# Side-chain edits in an antibody Fv against a Leptospira cold-shock protein

The binder, an antibody Fv, covers a face of the Leptospira cold-shock protein made of β-strands and adjoining loops. Leucine, isoleucine and valine side chains lie there among glycines, asparagines and charged residues.

Target sequence: METYKHTLTGNVRKYIPWNRDTNRGGYGFITGNDGIEYFFNAKYSFLPETEIKEGKEVKFSLRKGFDKKRGEFVLQATKVSKP

Starting Fv: VH: QVQLVQSGAEVKKPGSSVKVSCKASGYSDAYYYISWVRQAPGQGLEYLGYIIPDYDYPNYNEKFKGRVTITADKSTSTAYMELSSLRSEDTAVYYCARTEVDPKKNTQSEVWGQGTMVTVSS VL: DVVMTQSPLSLPVTLGQPASISCRSSQSLLLSNGKTFLNWFQQRPGQSPRRLIYKVSNRDSGVPDRFSGSGSGTDFTLKISRVEAEDVGVYYCMQRRRNKYTFGQGTKLEIK

Here is the predicted structure of the unmutated complex.
């Protein structure tokens, strides 16, 4: 379990809504105020999907999880919420 | 105040590898990342990649992906950059830089190492 | 890929006078989220680079207030209101866009 000791701010760059018919989507990317882009899955967001739009200011934490498809750890945004 | 000290100059033959170290003095709980930048003689700056040491998470300039490896050892507060399959064009001073981000103030600070000259010649 | 073009490449300045360095990007650096990650660096002779300005206009700690950054879109400027002898060196702009990092070619500032 990675620590949640750092909270960052940033803005949503892109969000791909969940599509039930294709079983795809429900993820996006945040550009952090550190200048680094972070992937996030919507399940790690406290915001409803309808509020996740390009340009929205957010706060978030970081987690490191193993991505079985890529065979590597991936750094992701988590606890995505209003600032 | 964190300071960065890099390893000494190296002379390498084409086809070999070099590993440059970047040691930080002091302890910090801050969120930070370590970037690597190089400068060929008489030329400008060129970005290689970064690592977020707390998460062991590197990211690379695509131009160098496959030849560059960036790692960190938190127990020694040291980051490393290894460049393989060296060519004469890789002759440069290699710099590390540490960027801290303060999320409460939304401010940043950055310090640079002294540079490491790597010379690739046959 | 984004190309960063600086002008002038050489800038002789009289002590105490202002200096202005331009940086132009081949594509807009304004992200859809309203942010622009454009930084300025100073490299004094024989020294490592030092960041002066981040995110267009934010001065790093310890950077004198005679340095200022401005601009938007594709056009950015670093200004030095009153040049001092210690300002001699090469100045670089750099863009950060979706983890792609590109430096300008540099502007050499000299005291004439």
């Amino acid at each position: 379990m990675e620590t949640y000791k750092h909270t960052l701010t940033g803005n949503v760059r892109k969000y791909i809504p969940w599509n039930r018919d294709t079983n795809r989507g429900g993820y996006g990317f945040i550009t952090g105020n550190d200048g680094i882009e972070y992937f996030f899955n919507a399940k790690y967001s406290f915001l409803p999907e309808t509020e996740i739009k390009e340009g929205k200011e957010v706060k978030f934490s970081l987690r490191k999880g193993f991505d079985k498809k890529r065979g590597e750890f991936v750094l992701q945004a988590t606890k995505v919420s209003k600032p | 105040q964190v300071q960065l000290v890099q390893s000494g100059a190296e002379v390498k033959k084409p086809g070999s590898s070099v590993k440059v170290s970047c040691k930080a003095s002091g302890y910090s709980d801050a969120y930070y990342y370590i970037s690597w930048v190089r400068q060929a003689p008489g030329q400008g700056l060129e970005y290689l990649g970064y690592i977020i040491p707390d998460y062991d998470y590197p990211n690379y300039n695509e131009k160098f992906k496959g030849r560059v490896t960036i790692t960190a050892d938190k127990s020694t507060s040291t980051a490393y950059m290894e460049l393989s399959s060296l060519r004469s064009e890789d002759t440069a001073v290699y710099y590390c830089a540490r960027t801290e981000v303060d999320p409460k103030k939304n401010t940043q600070s950055e310090v640079w190492g002294q540079g490491t000259m790597v010379t690739v010649s046959s | 890929d984004v190309v960063m073009t600086q002008s002038p490449l050489s800038l002789p300045v009289t002590l105490g006078q202002p200096a202005s360095i331009s940086c132009r990007s081949s594509q807009s650096l304004l992200l859809s989220n309203g942010k622009t990650f454009l930084n300025w660096f100073q490299q004094r002779p024989g020294q490592s680079p030092r960041r002066l300005i981040y995110k267009v206009s934010n001065r790093d700690s310890g950077v004198p207030d005679r340095f200022s950054g401005s601009g938007s879109g594709t056009d950015f400027t670093l200004k030095i209101s009153r040049v001092e002898a210690e300002d001699v060196g090469v100045y670089y702009c750099m863009q950060r866009r979706r983890n792609k990092y590109t430096f300008g070619q540099g502007t050499k500032l000299e005291i004439k």

All structures and binding outcomes here are computed predictions rather than measurements. Numbering runs sequentially along each chain and follows no antibody scheme.

## Design 1: light-chain K55G

Checked in silico, light-chain K55G looks like a wash. Lys55 in CDR-L2 only grazes target Asn33, and glycine makes no lasting contact, so there appears to be little to lose. The starting design remains the running best.

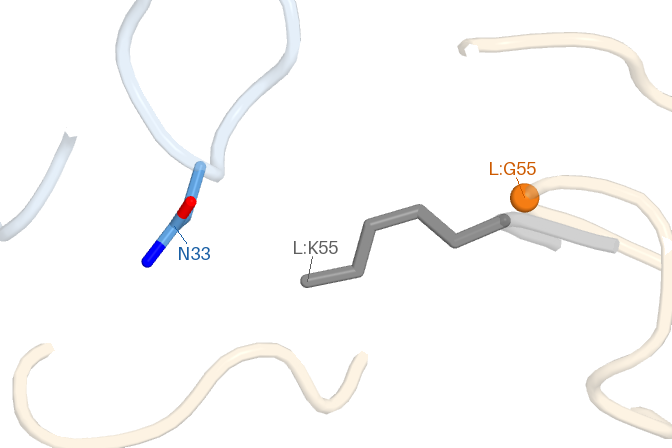
Light-chain K55G near target Asn33, with the old side chain gray, the new one orange and target residues blue. Only one of the repeated predictions is pictured each time, with dashes for its possible hydrogen bonds; the text goes by what most predictions agree on, which may be fewer bonds.

## Design 2: heavy-chain Y33F, light-chain R96K/R98Q

Introduced into the running best, heavy-chain Y33F and light-chain R96K/R98Q produce no net change in predicted binding. Heavy-chain Phe33 rests against target Ile36, as the tyrosine does. In CDR-L3, Lys96 shifts a hydrogen bond from the backbone of target Asp34 to that of Gly35. Light-chain Gln98 removes a positive charge beside target Arg13 but hardly reaches that residue. The edits are set aside.

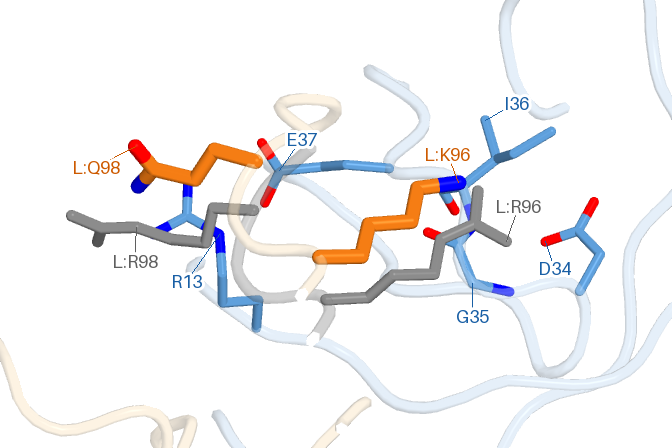
Light-chain R96K/R98Q with target Arg13 and Asp34 through Glu37.

## Design 3: heavy-chain Y33F

The modelled affinity of heavy-chain Y33F alone seems the same as that of the running best. Either ring in this CDR-H1 position covers target Ile36, which suggests that the hydroxyl is dispensable. Tyrosine stays.

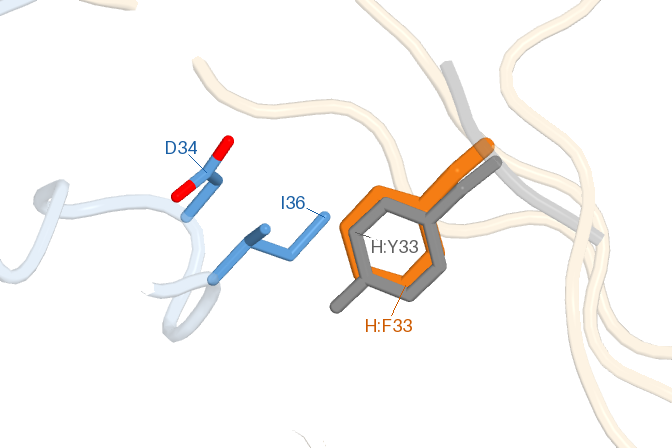
Heavy-chain Y33F beside target Asp34 and Ile36.

## Design 4: heavy-chain Y31V

For heavy-chain Y31V, predicted affinity falls relative to the running best. Tyr31 in CDR-H1 nestles among target His6, Leu8, Asp34 and Leu62 and hydrogen-bonds to Asp34 and Tyr38. The variant cannot be placed reliably, so its contacts are unknown. Valine presumably lacks both the reach and the polar tip to serve this mixed site, and the edit is dropped.

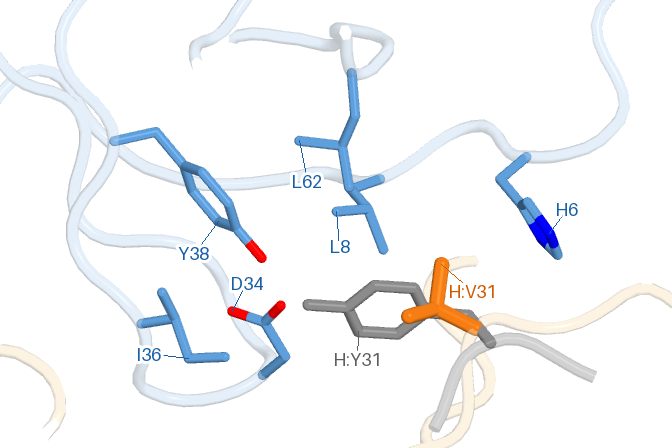
Heavy-chain Y31V among target His6, Leu8, Asp34, Tyr38 and Leu62.

## Design 5: light-chain R98Y/N99S/Y101F

In silico, light-chain R98Y/N99S/Y101F comes out about even. None of the new CDR-L3 residues engages the target steadily. The like-charge pairing with target Arg13 disappears, along with light-chain Asn99's hydrogen bond to the target Glu37 backbone. These changes may cancel, or each may matter little. The running best is unchanged.

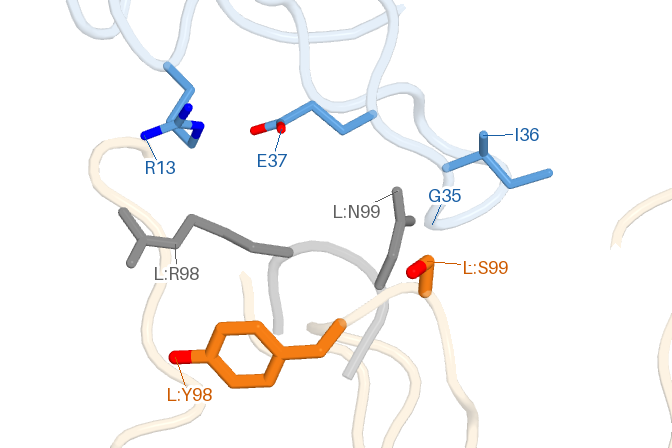
Light-chain R98Y/N99S near target Arg13, Ile36 and Glu37.

## Design 6: heavy-chain Y55W, light-chain N33G

Together, heavy-chain Y55W and light-chain N33G produce a gain in predicted binding. In CDR-H2, Trp55 keeps the packing against target Leu62 and Leu75 and the backbone hydrogen bond to Lys64, while its larger ring also reaches Arg63. Heavy-chain Asp54 and Asp56 lose their hydrogen bonds to target His6 and Lys64, respectively.

In CDR-L1, Gly33 largely releases target Asn11, and neighbouring light-chain Ser32 settles against target Arg13. Broader ring packing or a more pliable loop could explain the gain, but neither edit is isolated. Both enter the running best.

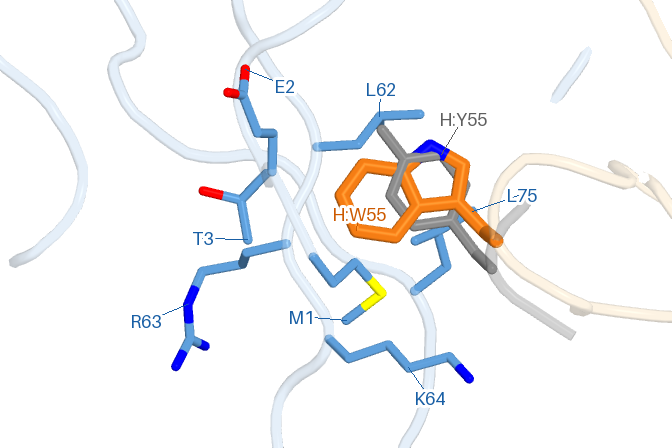
Heavy-chain Y55W against target Leu62, Arg63, Lys64 and Leu75.

## Design 7: light-chain S32Y

Compared with the running best, light-chain S32Y appears lower in computed affinity. Both residues lie against target Arg13 and Glu54, but only serine hydrogen-bonds to the Arg13 backbone. Tyrosine probably holds its hydroxyl too far out to replace that bond. Serine stays.

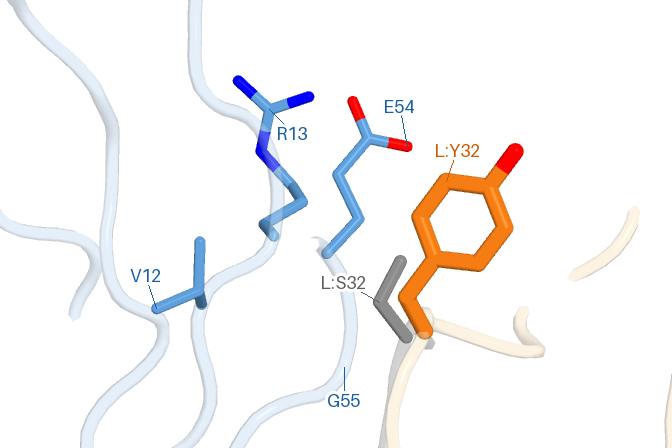
Light-chain S32Y beside target Arg13 and Glu54.

## Design 8: heavy-chain W55D, light-chain F37A/N99H

With heavy-chain W55D and light-chain F37A/N99H, predicted affinity falls steeply. No dependable model of this complex emerges, leaving only the old contacts as a guide. Aspartate puts a charge where a ring covers target Leu62 and Leu75. Alanine removes the CDR-L1 ring lying over target Thr31, Asn33 and Gly35, and histidine replaces the partner of the target Glu37 backbone. Lost aromatic packing is a plausible cause, though the effects cannot be separated. None is kept.

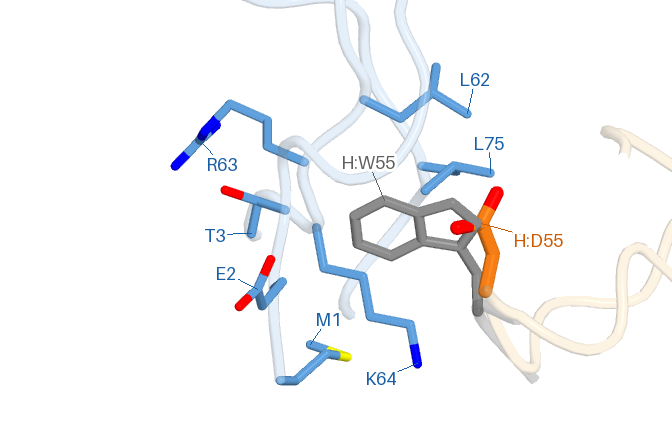
Heavy-chain W55D laid onto the earlier design's pose, near target Leu62, Arg63, Lys64 and Leu75.

## Design 9: heavy-chain D29E

Checked computationally, heavy-chain D29E looks neutral. Asp29 in CDR-H1 forms a salt bridge with target Lys5, whereas Glu29 makes a backbone hydrogen bond to target His6. The charge is conserved and the exchange seems even. Aspartate stays.

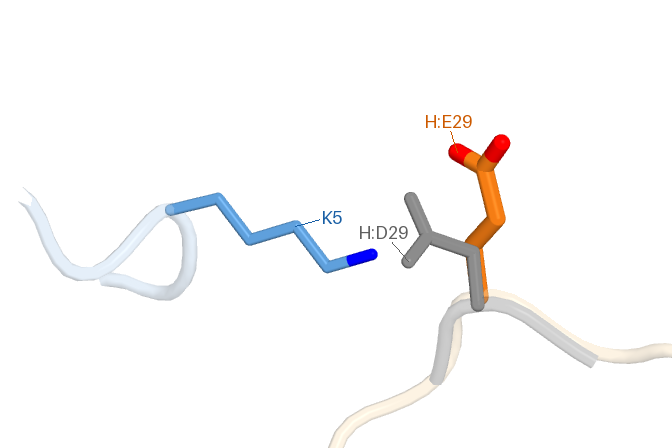
Heavy-chain D29E beside target Lys5.

## Design 10: heavy-chain W55F

Introduced into the running best, heavy-chain W55F produces a gain in modelled binding. Phenylalanine retains the contacts with target Leu62, Leu75 and Lys64 and trades Arg63 for Tyr4. Heavy-chain Ile52 now also meets target Leu75. The smaller, wholly nonpolar ring may let CDR-H2 sit more snugly on this hydrophobic patch. The edit is carried forward.

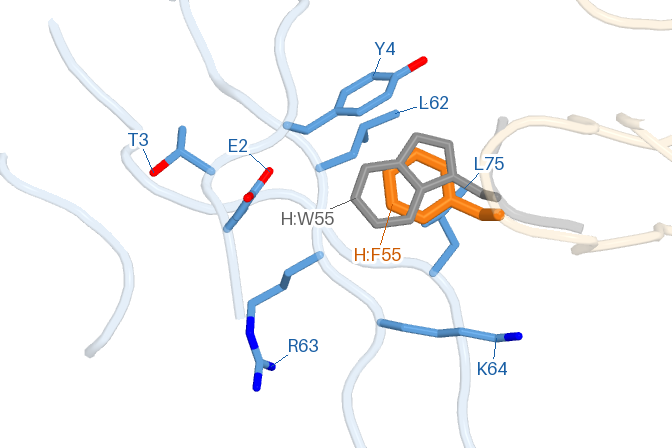
Heavy-chain W55F among target Tyr4, Leu62, Arg63, Lys64 and Leu75.

## Design 11: heavy-chain Y33R, light-chain G33R/Y101F

The predicted affinity of heavy-chain Y33R with light-chain G33R/Y101F is far below that of the running best. Heavy-chain Arg33 hydrogen-bonds to the target Asp34 backbone but abandons Ile36. Light-chain Arg33 engages target Asn11 and Gly55, while light-chain Ser32 loses its hold on target Arg13. Light-chain position 101 has no stable contact before or after. The new polar contacts apparently fail to repay the losses, and either arginine could be responsible. The edits are dropped.

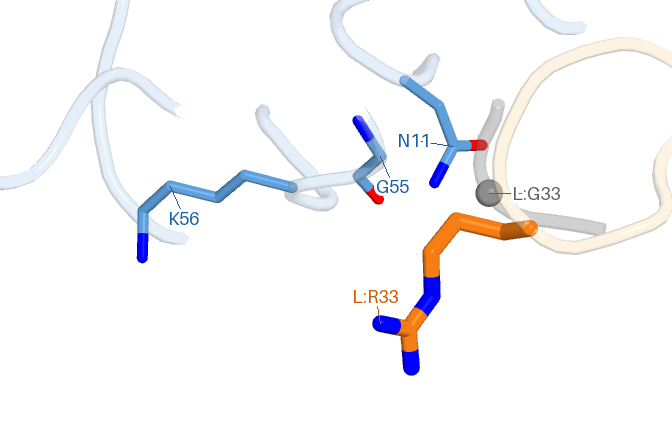
Light-chain G33R near target Asn11, Gly55 and Lys56.

## Design 12: heavy-chain P103I

For heavy-chain P103I, computed affinity drops. Pro103 in CDR-H3 only brushes target Thr7, whereas isoleucine presses against Thr7 and Leu8. Elsewhere, heavy-chain Asp29 loses its bond to target His6, and heavy-chain Tyr31 and Asp54 lose interactions with target Tyr4. Added bulk may displace the target's N-terminal segment, or the loop may need proline's rigidity. Proline stays.

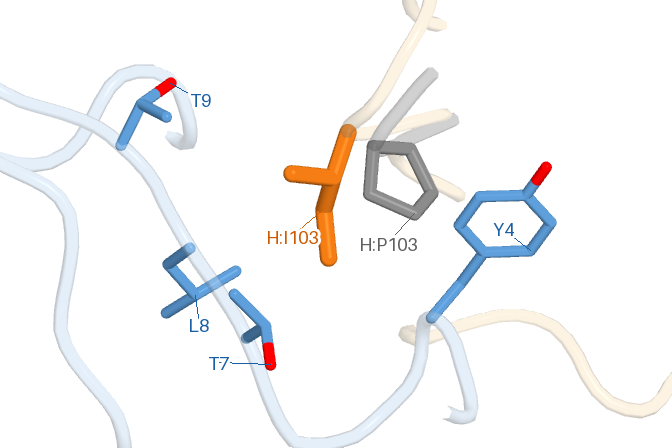
Heavy-chain P103I with target Tyr4, Thr7, Leu8 and Thr9.

## Design 13: heavy-chain D54P, light-chain N99L

In silico, heavy-chain D54P with light-chain N99L looks like a major downgrade. Proline still touches target Tyr4 but loses aspartate's hydrogen bond to it, and heavy-chain Ile52 leaves target Leu75. The new leucine gives up both bonding and packing at target Glu37. Design 5 loses the Glu37 bond without net cost, so a distorted CDR-H2 is a reasonable but unproven explanation. Neither edit is kept.

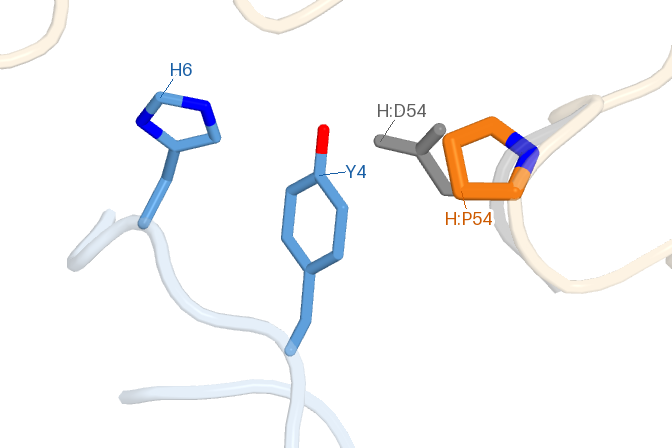
Heavy-chain D54P beside target Tyr4 and His6.

## Design 14: heavy-chain N106Y, light-chain G33Y/R96K

Added to the running best, heavy-chain N106Y and light-chain G33Y/R96K produce a large loss in predicted binding. Tyr106 in CDR-H3 swaps a hydrogen bond to target Asn33 for packing against Thr9 and Asn33. Light-chain Lys96 keeps the bond to the target Asp34 backbone but leaves Gly35. Light-chain Tyr33 covers target Asn11 and Gly55, and light-chain Ser32 detaches from target Arg13, as in design 11. That recurrence suggests bulk at light-chain position 33 disturbs its neighbour, although both designs carry other edits. The running best stands.

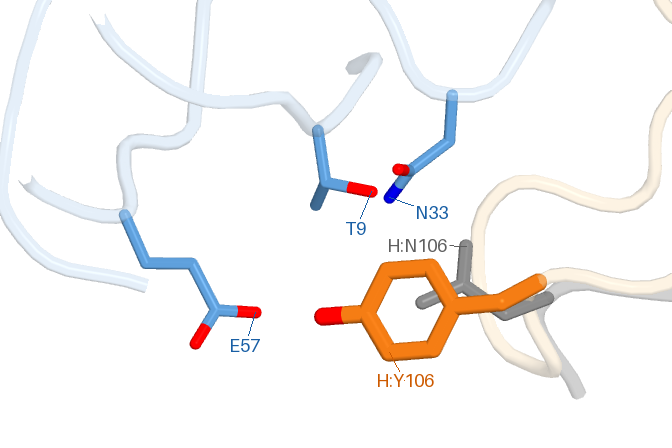
Heavy-chain N106Y near target Thr9, Asn33 and Glu57.

## Design 15: heavy-chain A30L, light-chain R96L/R98Q

With heavy-chain A30L and light-chain R96L/R98Q, modelled affinity appears higher than that of the running best. Heavy-chain Leu30, like alanine, only skims target His6. Light-chain Leu96 stays against target Gly35 without the bond to the Asp34 backbone, and light-chain Gln98 lies along target Arg13 and Glu37. Removing positive charge near target Arg13 may help, but R98Q also appears in the neutral design 2, so credit belongs to the combination. All three edits are kept.

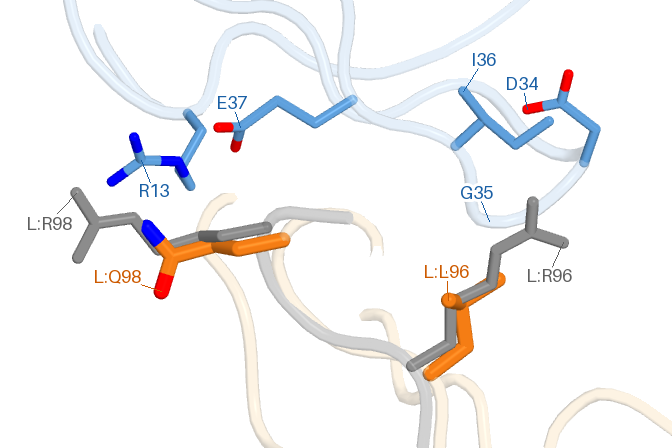
Light-chain R96L/R98Q with target Arg13 and Asp34 through Glu37.

## Accumulated edits: heavy-chain A30L/Y55F, light-chain N33G/R96L/R98Q

Design 15 is the overall best and is predicted to bind far better than the starting Fv.

Final Fv: VH: QVQLVQSGAEVKKPGSSVKVSCKASGYSDLYYYISWVRQAPGQGLEYLGYIIPDFDYPNYNEKFKGRVTITADKSTSTAYMELSSLRSEDTAVYYCARTEVDPKKNTQSEVWGQGTMVTVSS VL: DVVMTQSPLSLPVTLGQPASISCRSSQSLLLSGGKTFLNWFQQRPGQSPRRLIYKVSNRDSGVPDRFSGSGSGTDFTLKISRVEAEDVGVYYCMQLRQNKYTFGQGTKLEIK

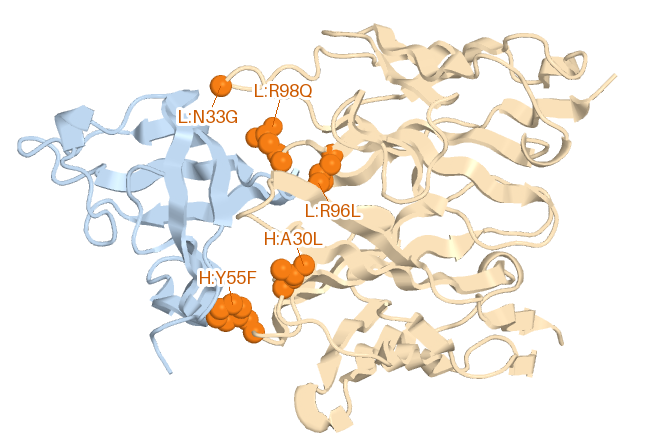
The whole final complex, with the target pale blue, the binder pale orange and side chains that differ from the start as orange spheres.

## What this target wants from a binder

The predictions favor aromatic packing at the core of the interface. Heavy-chain position 31 suits tyrosine, which covers target Leu8 and Leu62 while bonding to Asp34 and Tyr38. Heavy-chain position 55 does better with phenylalanine than tryptophan against target Leu62 and Leu75, and heavy-chain position 33 accepts tyrosine or phenylalanine over target Ile36. Light-chain Phe37 adds a ring over target Gly35, though it is never edited alone.

Around this core, the favored designs keep short polar side chains: light-chain Ser32 at the target Arg13 backbone and heavy-chain Asp54 at target Tyr4. On the evidence of combined edits, the predictions also favor light-chain Gly33 and uncharged residues at light-chain positions 96 and 98.

They disfavor replacing the core rings with small or charged residues, enlarging light-chain Ser32 or heavy-chain Pro103 and, less certainly, enlarging light-chain Gly33 or placing proline at heavy-chain position 54. A new contact is worth judging by what it costs elsewhere in the interface.